The target was a DUF1934 domain-containing protein from Mycoplasma.

Target sequence: MQLEFKSIVLSNGNEFITQYTSSYTEDTEDEYIVLKFQDNKNKLQTIKISQNKVFIQDDLQLFELQYKKYCLIHYLVQNNHINFYTYLKQLLIDRNEIKIQYDLVDNLTNKTILASVEVNIKTN

Starting minibinder sequence: MKKVILRYPDTGEEKEMEIKEDVSPEMSAIIVHAFYKERGYYPELYAIDEDGTIEFKLNPYNR

Predicted starting complex, target first:
């Protein structure tokens, strides 16, 4: 089974595109579709998808995305604690295609967008 | 080990961070903003592979 992964990240006027094809497994856990695959650097990615929630996990981090809700994320790098929020703007689940659009947001006061991310996943 | 270098263009000051995993573009934006909060202006960020090749560059001053 093959999946096509594409992400577009927009931040501070820069655009970064990541695109690859990978073998994947698909499971069902409660209301979630669970996709597991290796990225283009052979790191395991796990994406869990329901109607209104997405979890994106790799070895480093877990992003919780909830449709039209701000989710707090704690990130630790070299003893620096960085806090930010995710905000899921769009989640489309078709038969063979999943589209996930979310923002990374600095804080809940001014809601400055640090990055906007679009992920498109096509399965066979 | 991959490296992340944060460079302040007005002074040329650099801070090097050694990382164990790949740094994604979205996480790079988070890191750059965290250092902006500390300093009051954005650094440039360079993600560098083990062989010294620049994997990508985030330049918040690119307009």
């Amino acid at each position: 089974m093959q999946l096509e992964f594409k992400s577009i990240v927009l931040s501070n006027g820069n655009e970064f595109i990541t695109q690859y094809t990978s073998s994947y497994t698909e499971d069902t856990e409660d209301e979630y579709i669970v996709l597991k695959f290796q990225d283009n650097k052979n790191k395991l990615q796990t994406i869990k998808i329901s109607q209104n929630k997405v979890f994106i996990q790799d070895d480093l981090q877990l992003f919780e995305l909830q449709y039209k809700k701000y989710c707090l994320i704690h990130y630790l790098v070299q003893n620096n604690h960085i806090n930010f929020y995710t905000y899921l703007k769009q989640l489309l689940i078709d038969r063979n295609e999943i589209k996930i659009q979310y923002d990374l947001v600095d804080n809940l006061t001014n809601k400055t967008i640090l990055a906007s991310v679009e992920v498109n996943i096509k399965t066979n | 080990m991959k490296k992340v270098i944060l460079r302040y263009p007005d002074t040329g000051e650099e801070k090097e961070m050694e990382i164990k995993e790949d740094v994604s573009p979205e996480m790079s934006a988070i890191i750059v903003h965290a250092f902006y909060k500390e300093r009051g202006y954005y650094p440039e960020l360079y993600a560098i592979d083990e062989d010294g090749t620049i994997e990508f560059k985030l330049n918040p001053y690119n307009r």

All structures here were computed, and every verdict on binding was a prediction drawn from a modeled interface rather than a measurement.

The first design combined Y42F, in a binder loop, with E55S, in strand 4, and its predicted binding was reduced. The replacements removed a hydroxyl and a negative charge. Neither this design nor the start could be placed reliably on the target, so no contact explained the decline, and the start remained the incumbent.

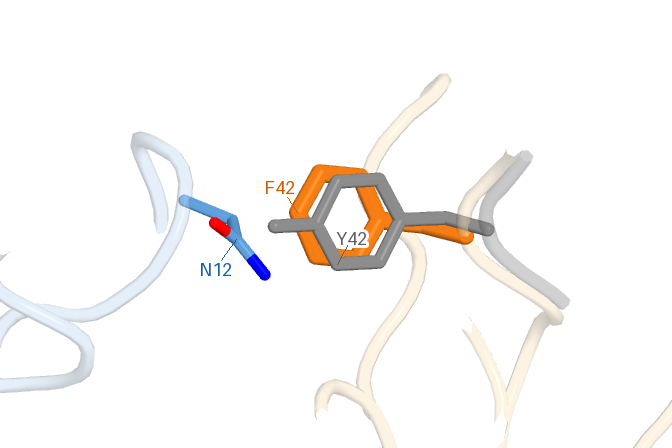
Y42F near target N12, with the old side chain in gray, the new one in orange and target residues in blue. Here and below, any dashes link polar atoms that lie close in one sampled model; some don't hold up in repeat predictions, and the text doesn't count them.

With A29Y in helix 1, the design was expected to be a weaker binder. A methyl group gave way to a large aromatic ring, which may have been hard to accommodate, but the binding geometry was uncertain both before and after.

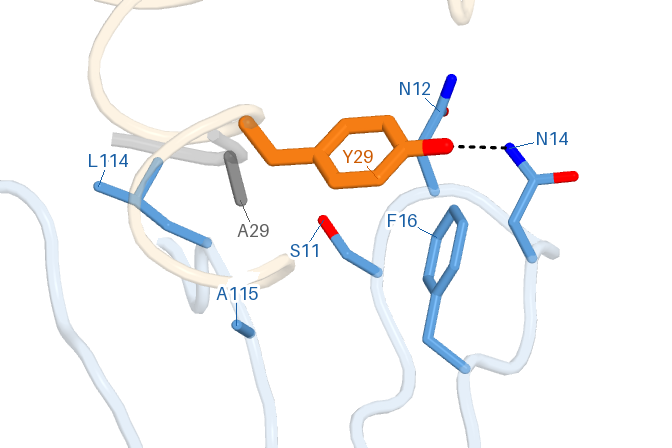
A29Y with target S11, N12, N14, F16, L114 and A115.

Pairing E26K in helix 1 with K57E in strand 4 reduced predicted binding. These opposite charge reversals preserved the binder's net charge while redistributing it. With no dependable model of the complex, neither could be singled out.

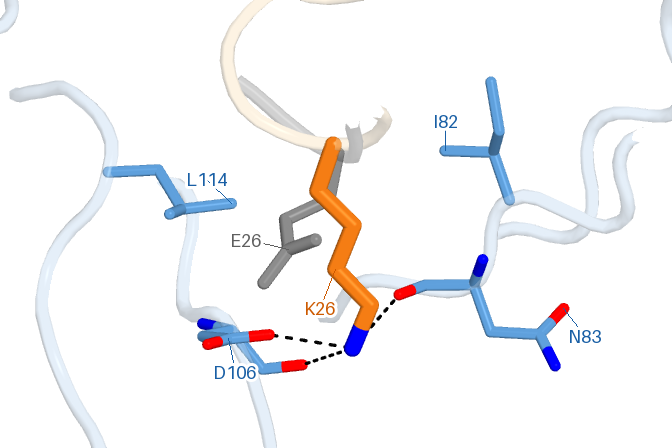
E26K, with the old binder laid onto the new pose, beside target I82, N83, D106 and L114.

M27S and I30W, both in helix 1, gave what was expected to be a weaker binder. One traded a flexible hydrophobic side chain for a small polar one, and the other added considerable bulk. The pose stayed unresolved, leaving their separate effects unknown.

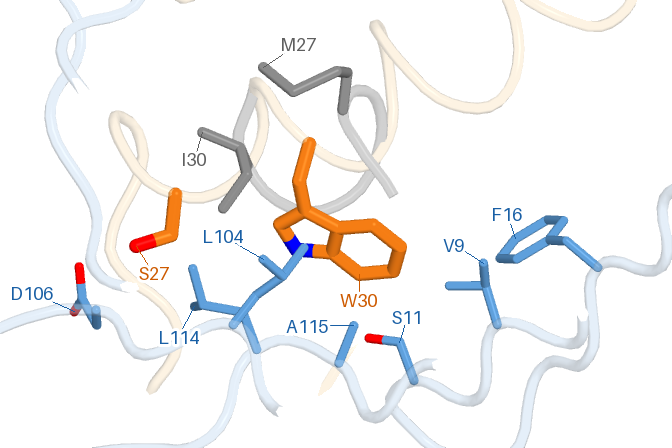
I30W and M27S with target V9, S11, F16, L104, D106, L114 and A115.

Predicted binding was reduced when E16A in strand 2 accompanied I30K in helix 1. Lysine placed a charge where a hydrophobic group had been, which would be costly if buried, though no trustworthy pose was available to test that idea.

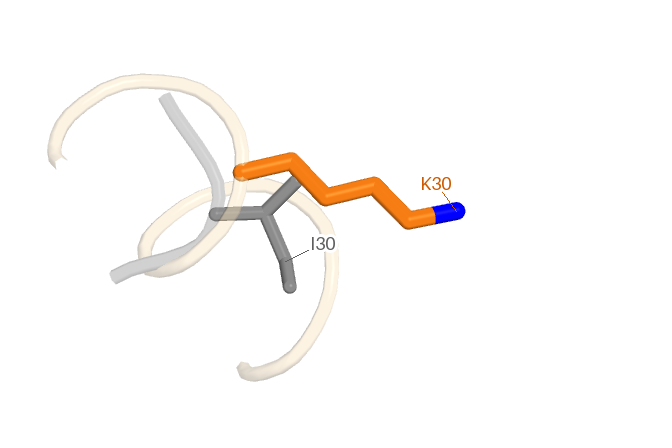
I30K, with the old binder laid onto the new pose and no target residue close enough to draw.

The design carrying I30T in helix 1 and N62H in a loop was expected to be a weaker binder. Threonine kept isoleucine's branched shape but was smaller and more polar, while histidine introduced a ring. There were again no reliable contacts to interpret.

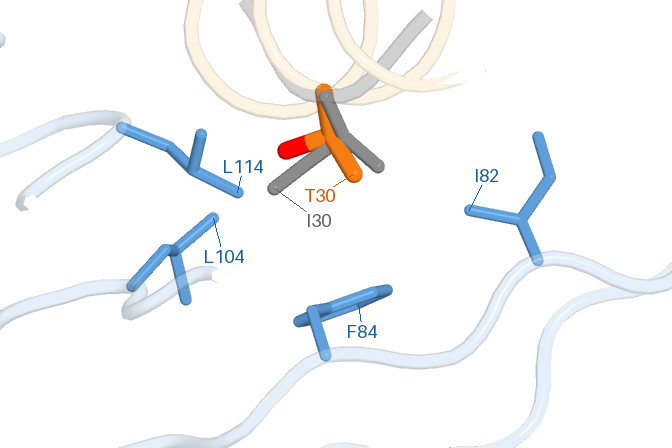
I30T with target I82, F84, L104 and L114.

F56L, in strand 4, left predicted binding essentially unchanged. Exchanging an aromatic side chain for an aliphatic one did not settle how the binder docked, and the start stayed the incumbent.

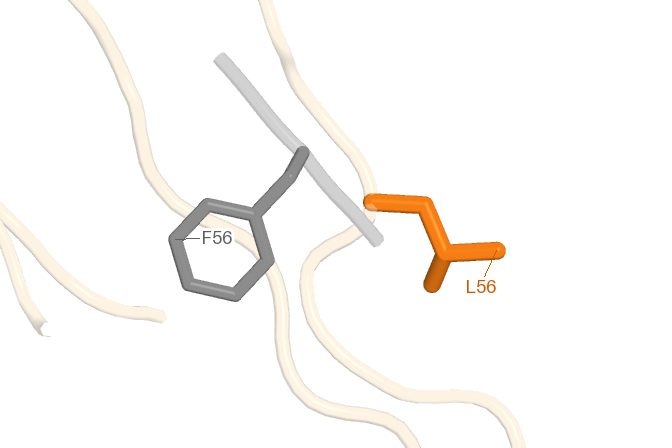
F56L, with the old binder laid onto the new pose and no target residue within drawing range.

For E26R with A34K, predicted binding was reduced. Both replacements put long, positively charged side chains on helix 1. That face may have tolerated added positive charge or bulk poorly, but the uncertain pose made this only a guess.

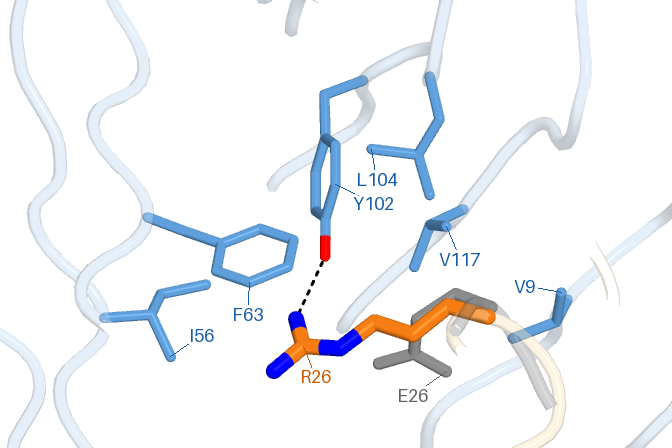
E26R with target V9, I56, F63, Y102, L104 and V117.

After the loop replacement E18P, predicted binding was about the same. Proline restricts the backbone, yet any such stiffening failed to produce a well-defined complex, and the replacement was dropped.

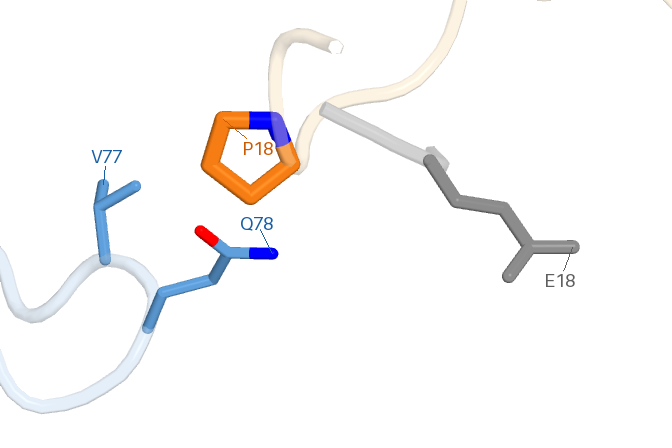
E18P, with the old binder laid onto the new pose, near target V77 and Q78.

I30Y alone was expected to make a weaker binder. Although the docking remained ambiguous, this design separated position 30 from any other replacement, suggesting that a large aromatic side chain suited this part of helix 1 less well than isoleucine.

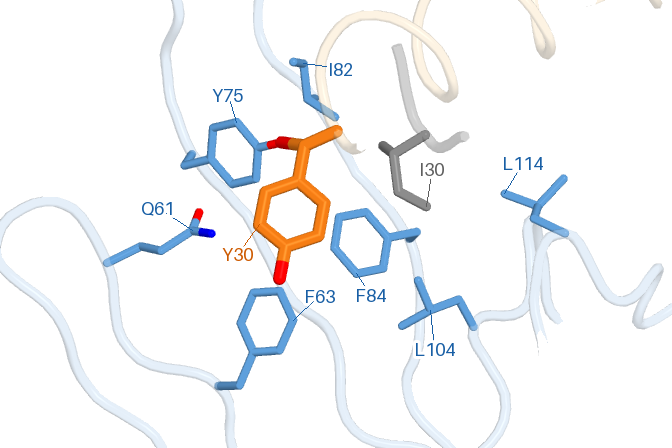
I30Y with target Q61, F63, Y75, I82, F84, L104 and L114.

F56Y, in strand 4, improved predicted binding, and the design became the incumbent. The binder now took a defined position on the target, but Y56 itself made no consistent contact with it. Since leucine here had made no difference, the added hydroxyl may have helped indirectly; the contacts did not show how.

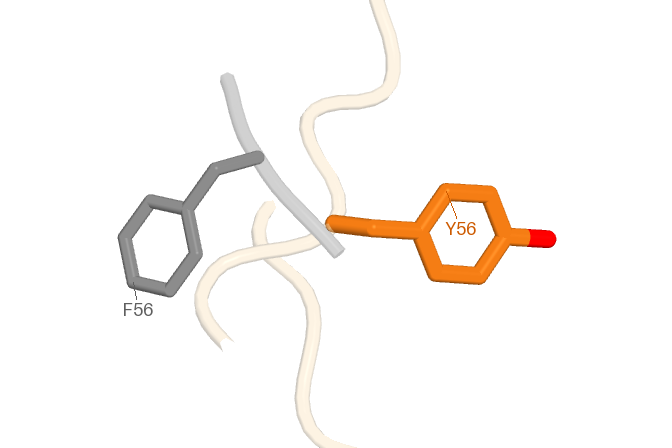
F56Y, with the old binder laid onto the new pose and no target residue near enough to appear.

Adding the loop replacement K20E to this incumbent reduced predicted binding. K20 had made no lasting contact with the target, yet the reliable pose disappeared. An electrostatic effect was possible, as neighboring binder E21 already lay close to the like charge of target D59.

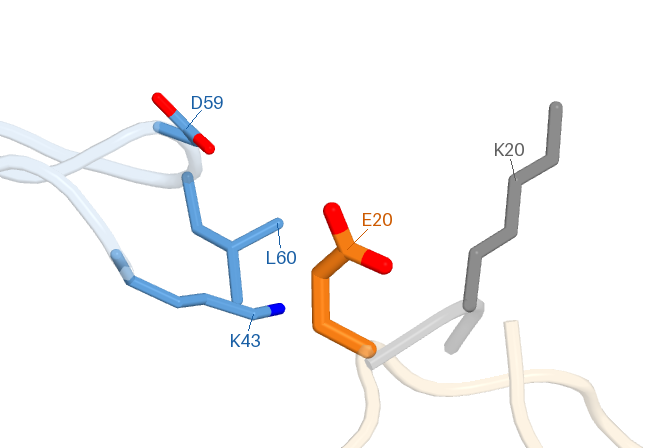
K20E with target K43, D59 and L60.

A design with E16S in strand 2 and P25I in helix 1 was expected to be a weaker binder. In the incumbent, binder E16 formed a backbone hydrogen bond with target Q78, and P25 rested against target V9 and F16. Afterwards the complex could no longer be modeled with confidence. Losing proline's compact ring may have disturbed the fit, but the serine could also have contributed.

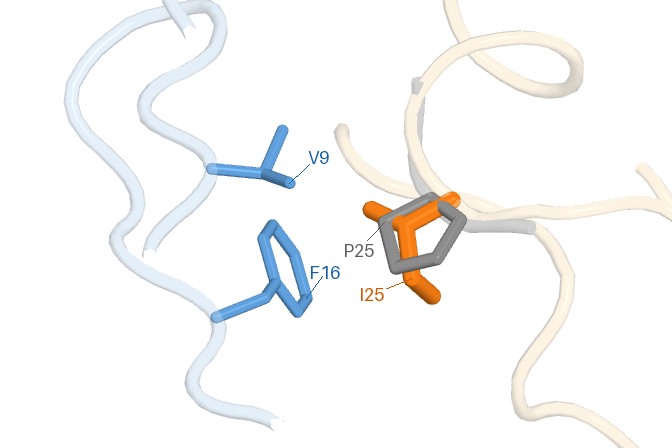
P25I with target V9 and F16.

M17L in a loop and L58Y in strand 4 together greatly improved predicted binding, and both passed into the incumbent. L17 lay against target Q78, as methionine had. L58 had touched only target F16, whereas Y58 also reached target S11 and N14 and hydrogen-bonded to S11 and N12. Tyrosine's ring and hydroxyl seemed well matched to this mixed aromatic and polar patch, making it the likelier contributor, though it was not tested alone.

Elsewhere, binder E55 gained a salt bridge with target K41, and Y56 came against target F16. Binder E21 and D22 lost their contacts with target K43, and E21 moved out of its close approach to the like charge of target D59.

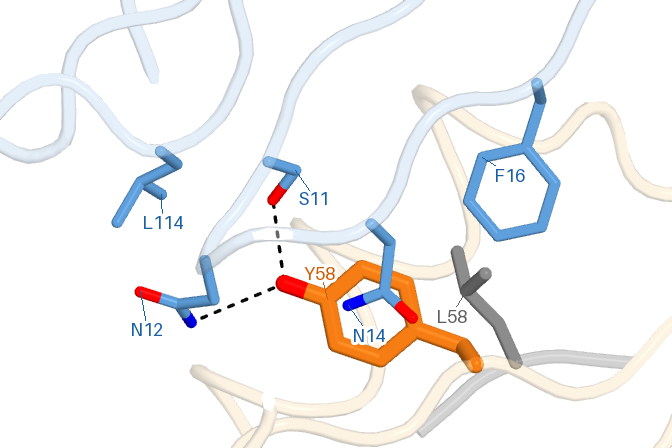
L58Y with target S11, N12, N14, F16 and L114.

Predicted binding was reduced by M27I with E38K, both in helix 1. M27 had nestled among target Q61, F63, Y75 and F84, while isoleucine kept only F63 and Y75. K38 hydrogen-bonded to target N80, which glutamate had only grazed, and binder E21 gained contact with target D59. These gains apparently did not make up for losing methionine's long, flexible reach.

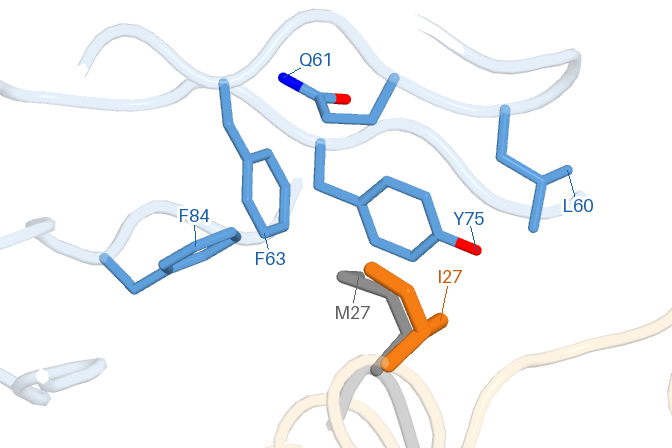
M27I with target L60, Q61, F63, Y75 and F84.

E26A, in helix 1, left predicted binding practically unchanged and was not kept. Glutamate had lain against target V9, L104 and V117; alanine retained only V9. The lost packing may have been offset by removing a charge from hydrophobic surroundings.

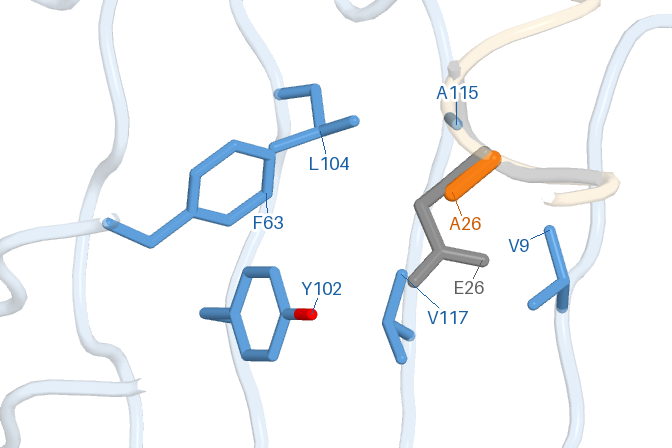
E26A with target V9, F63, Y102, L104, A115 and V117.

With I30V in helix 1 and R63N at the binder's C-terminus, the design was expected to be a stronger binder, and it became the incumbent. Valine kept isoleucine's contacts with target F84 and L104 but gave up L114. Binder R63 had only brushed target N12, and asparagine made no persistent contact. Meanwhile, binder M27 gained packing against target L60, and E21 against target D59. The smaller valine may have let the helix seat better, although the two replacements were not separated.

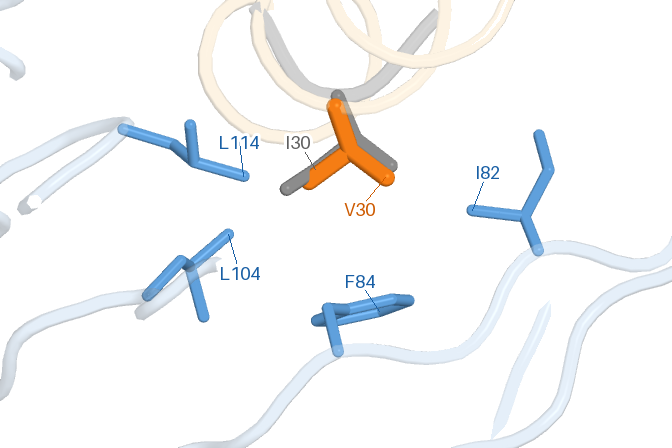
I30V with target I82, F84, L104 and L114.

Combining E21S in a loop with H33Y in helix 1 reduced predicted binding. E21 had leaned on target D59 and L60; serine kept L60 and hydrogen-bonded to D59. Tyrosine preserved H33's packing against target D106 and L114 but lost its hydrogen bond to D106. Binder M27 also lost target L60, and Y58 lost its hydrogen bond to target N12. The larger ring may have shifted the helix, but either replacement could have been responsible.

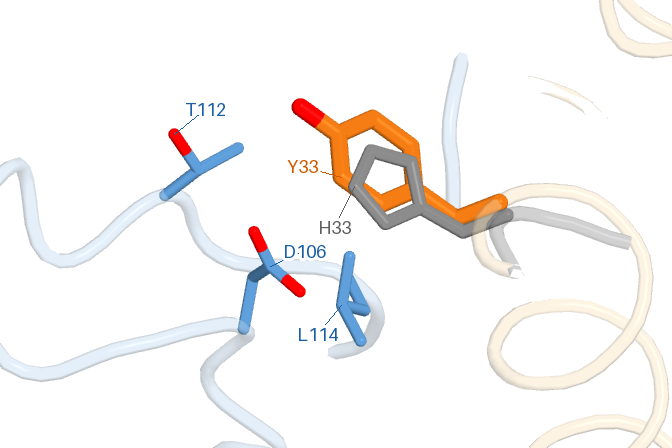
H33Y with target D106, T112 and L114.

The best design overall carried M17L, I30V, F56Y, L58Y and R63N. It was expected to be a far stronger binder than the start, and its interface was modeled with confidence.

Final sequence: MKKVILRYPDTGEEKELEIKEDVSPEMSAVIVHAFYKERGYYPELYAIDEDGTIEYKYNPYNN

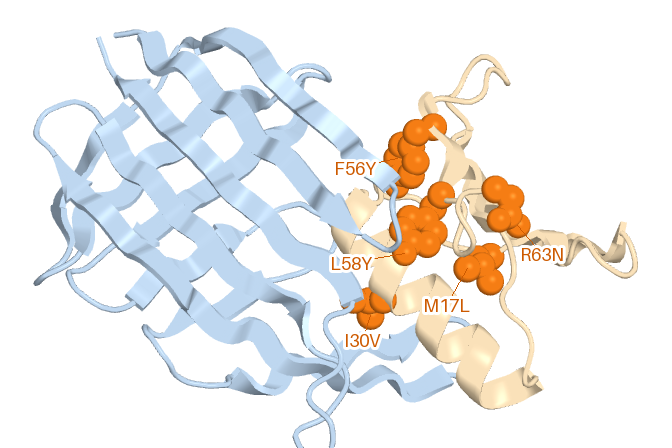
The final complex, with the target in pale blue, the binder in pale orange and side chains that differ from the start as orange spheres.

Taken together, the predictions favored a binder that laid helix 1 across the target's hydrophobic strand surface. Binder position 27 appeared to need a long, flexible side chain, with methionine reaching target L60, Q61, F63, Y75 and F84. Position 30 suited a modest aliphatic residue against target F84 and L104. Binder P25 on target V9 and F16, I31 on target Y75 and A34 on target I82 completed this surface, while position 26 tolerated alanine.

Around that core, the predictions favored tyrosine at binder position 58, covering target F16 and hydrogen-bonding to S11 and N12, with another tyrosine at 56. Polar contacts lined the edges: binder H33 and K37 paired with target D106, and the acidic binder residues D22, D49 and E55 formed salt bridges with target K41.

The predictions argued against tyrosine at binder positions 29 or 30 and glutamate at 20. On weaker evidence, from paired replacements, they also disfavored tryptophan or polar residues at 30, positive charge at 26, and giving up P25, M27 or the hydrogen bond made by H33.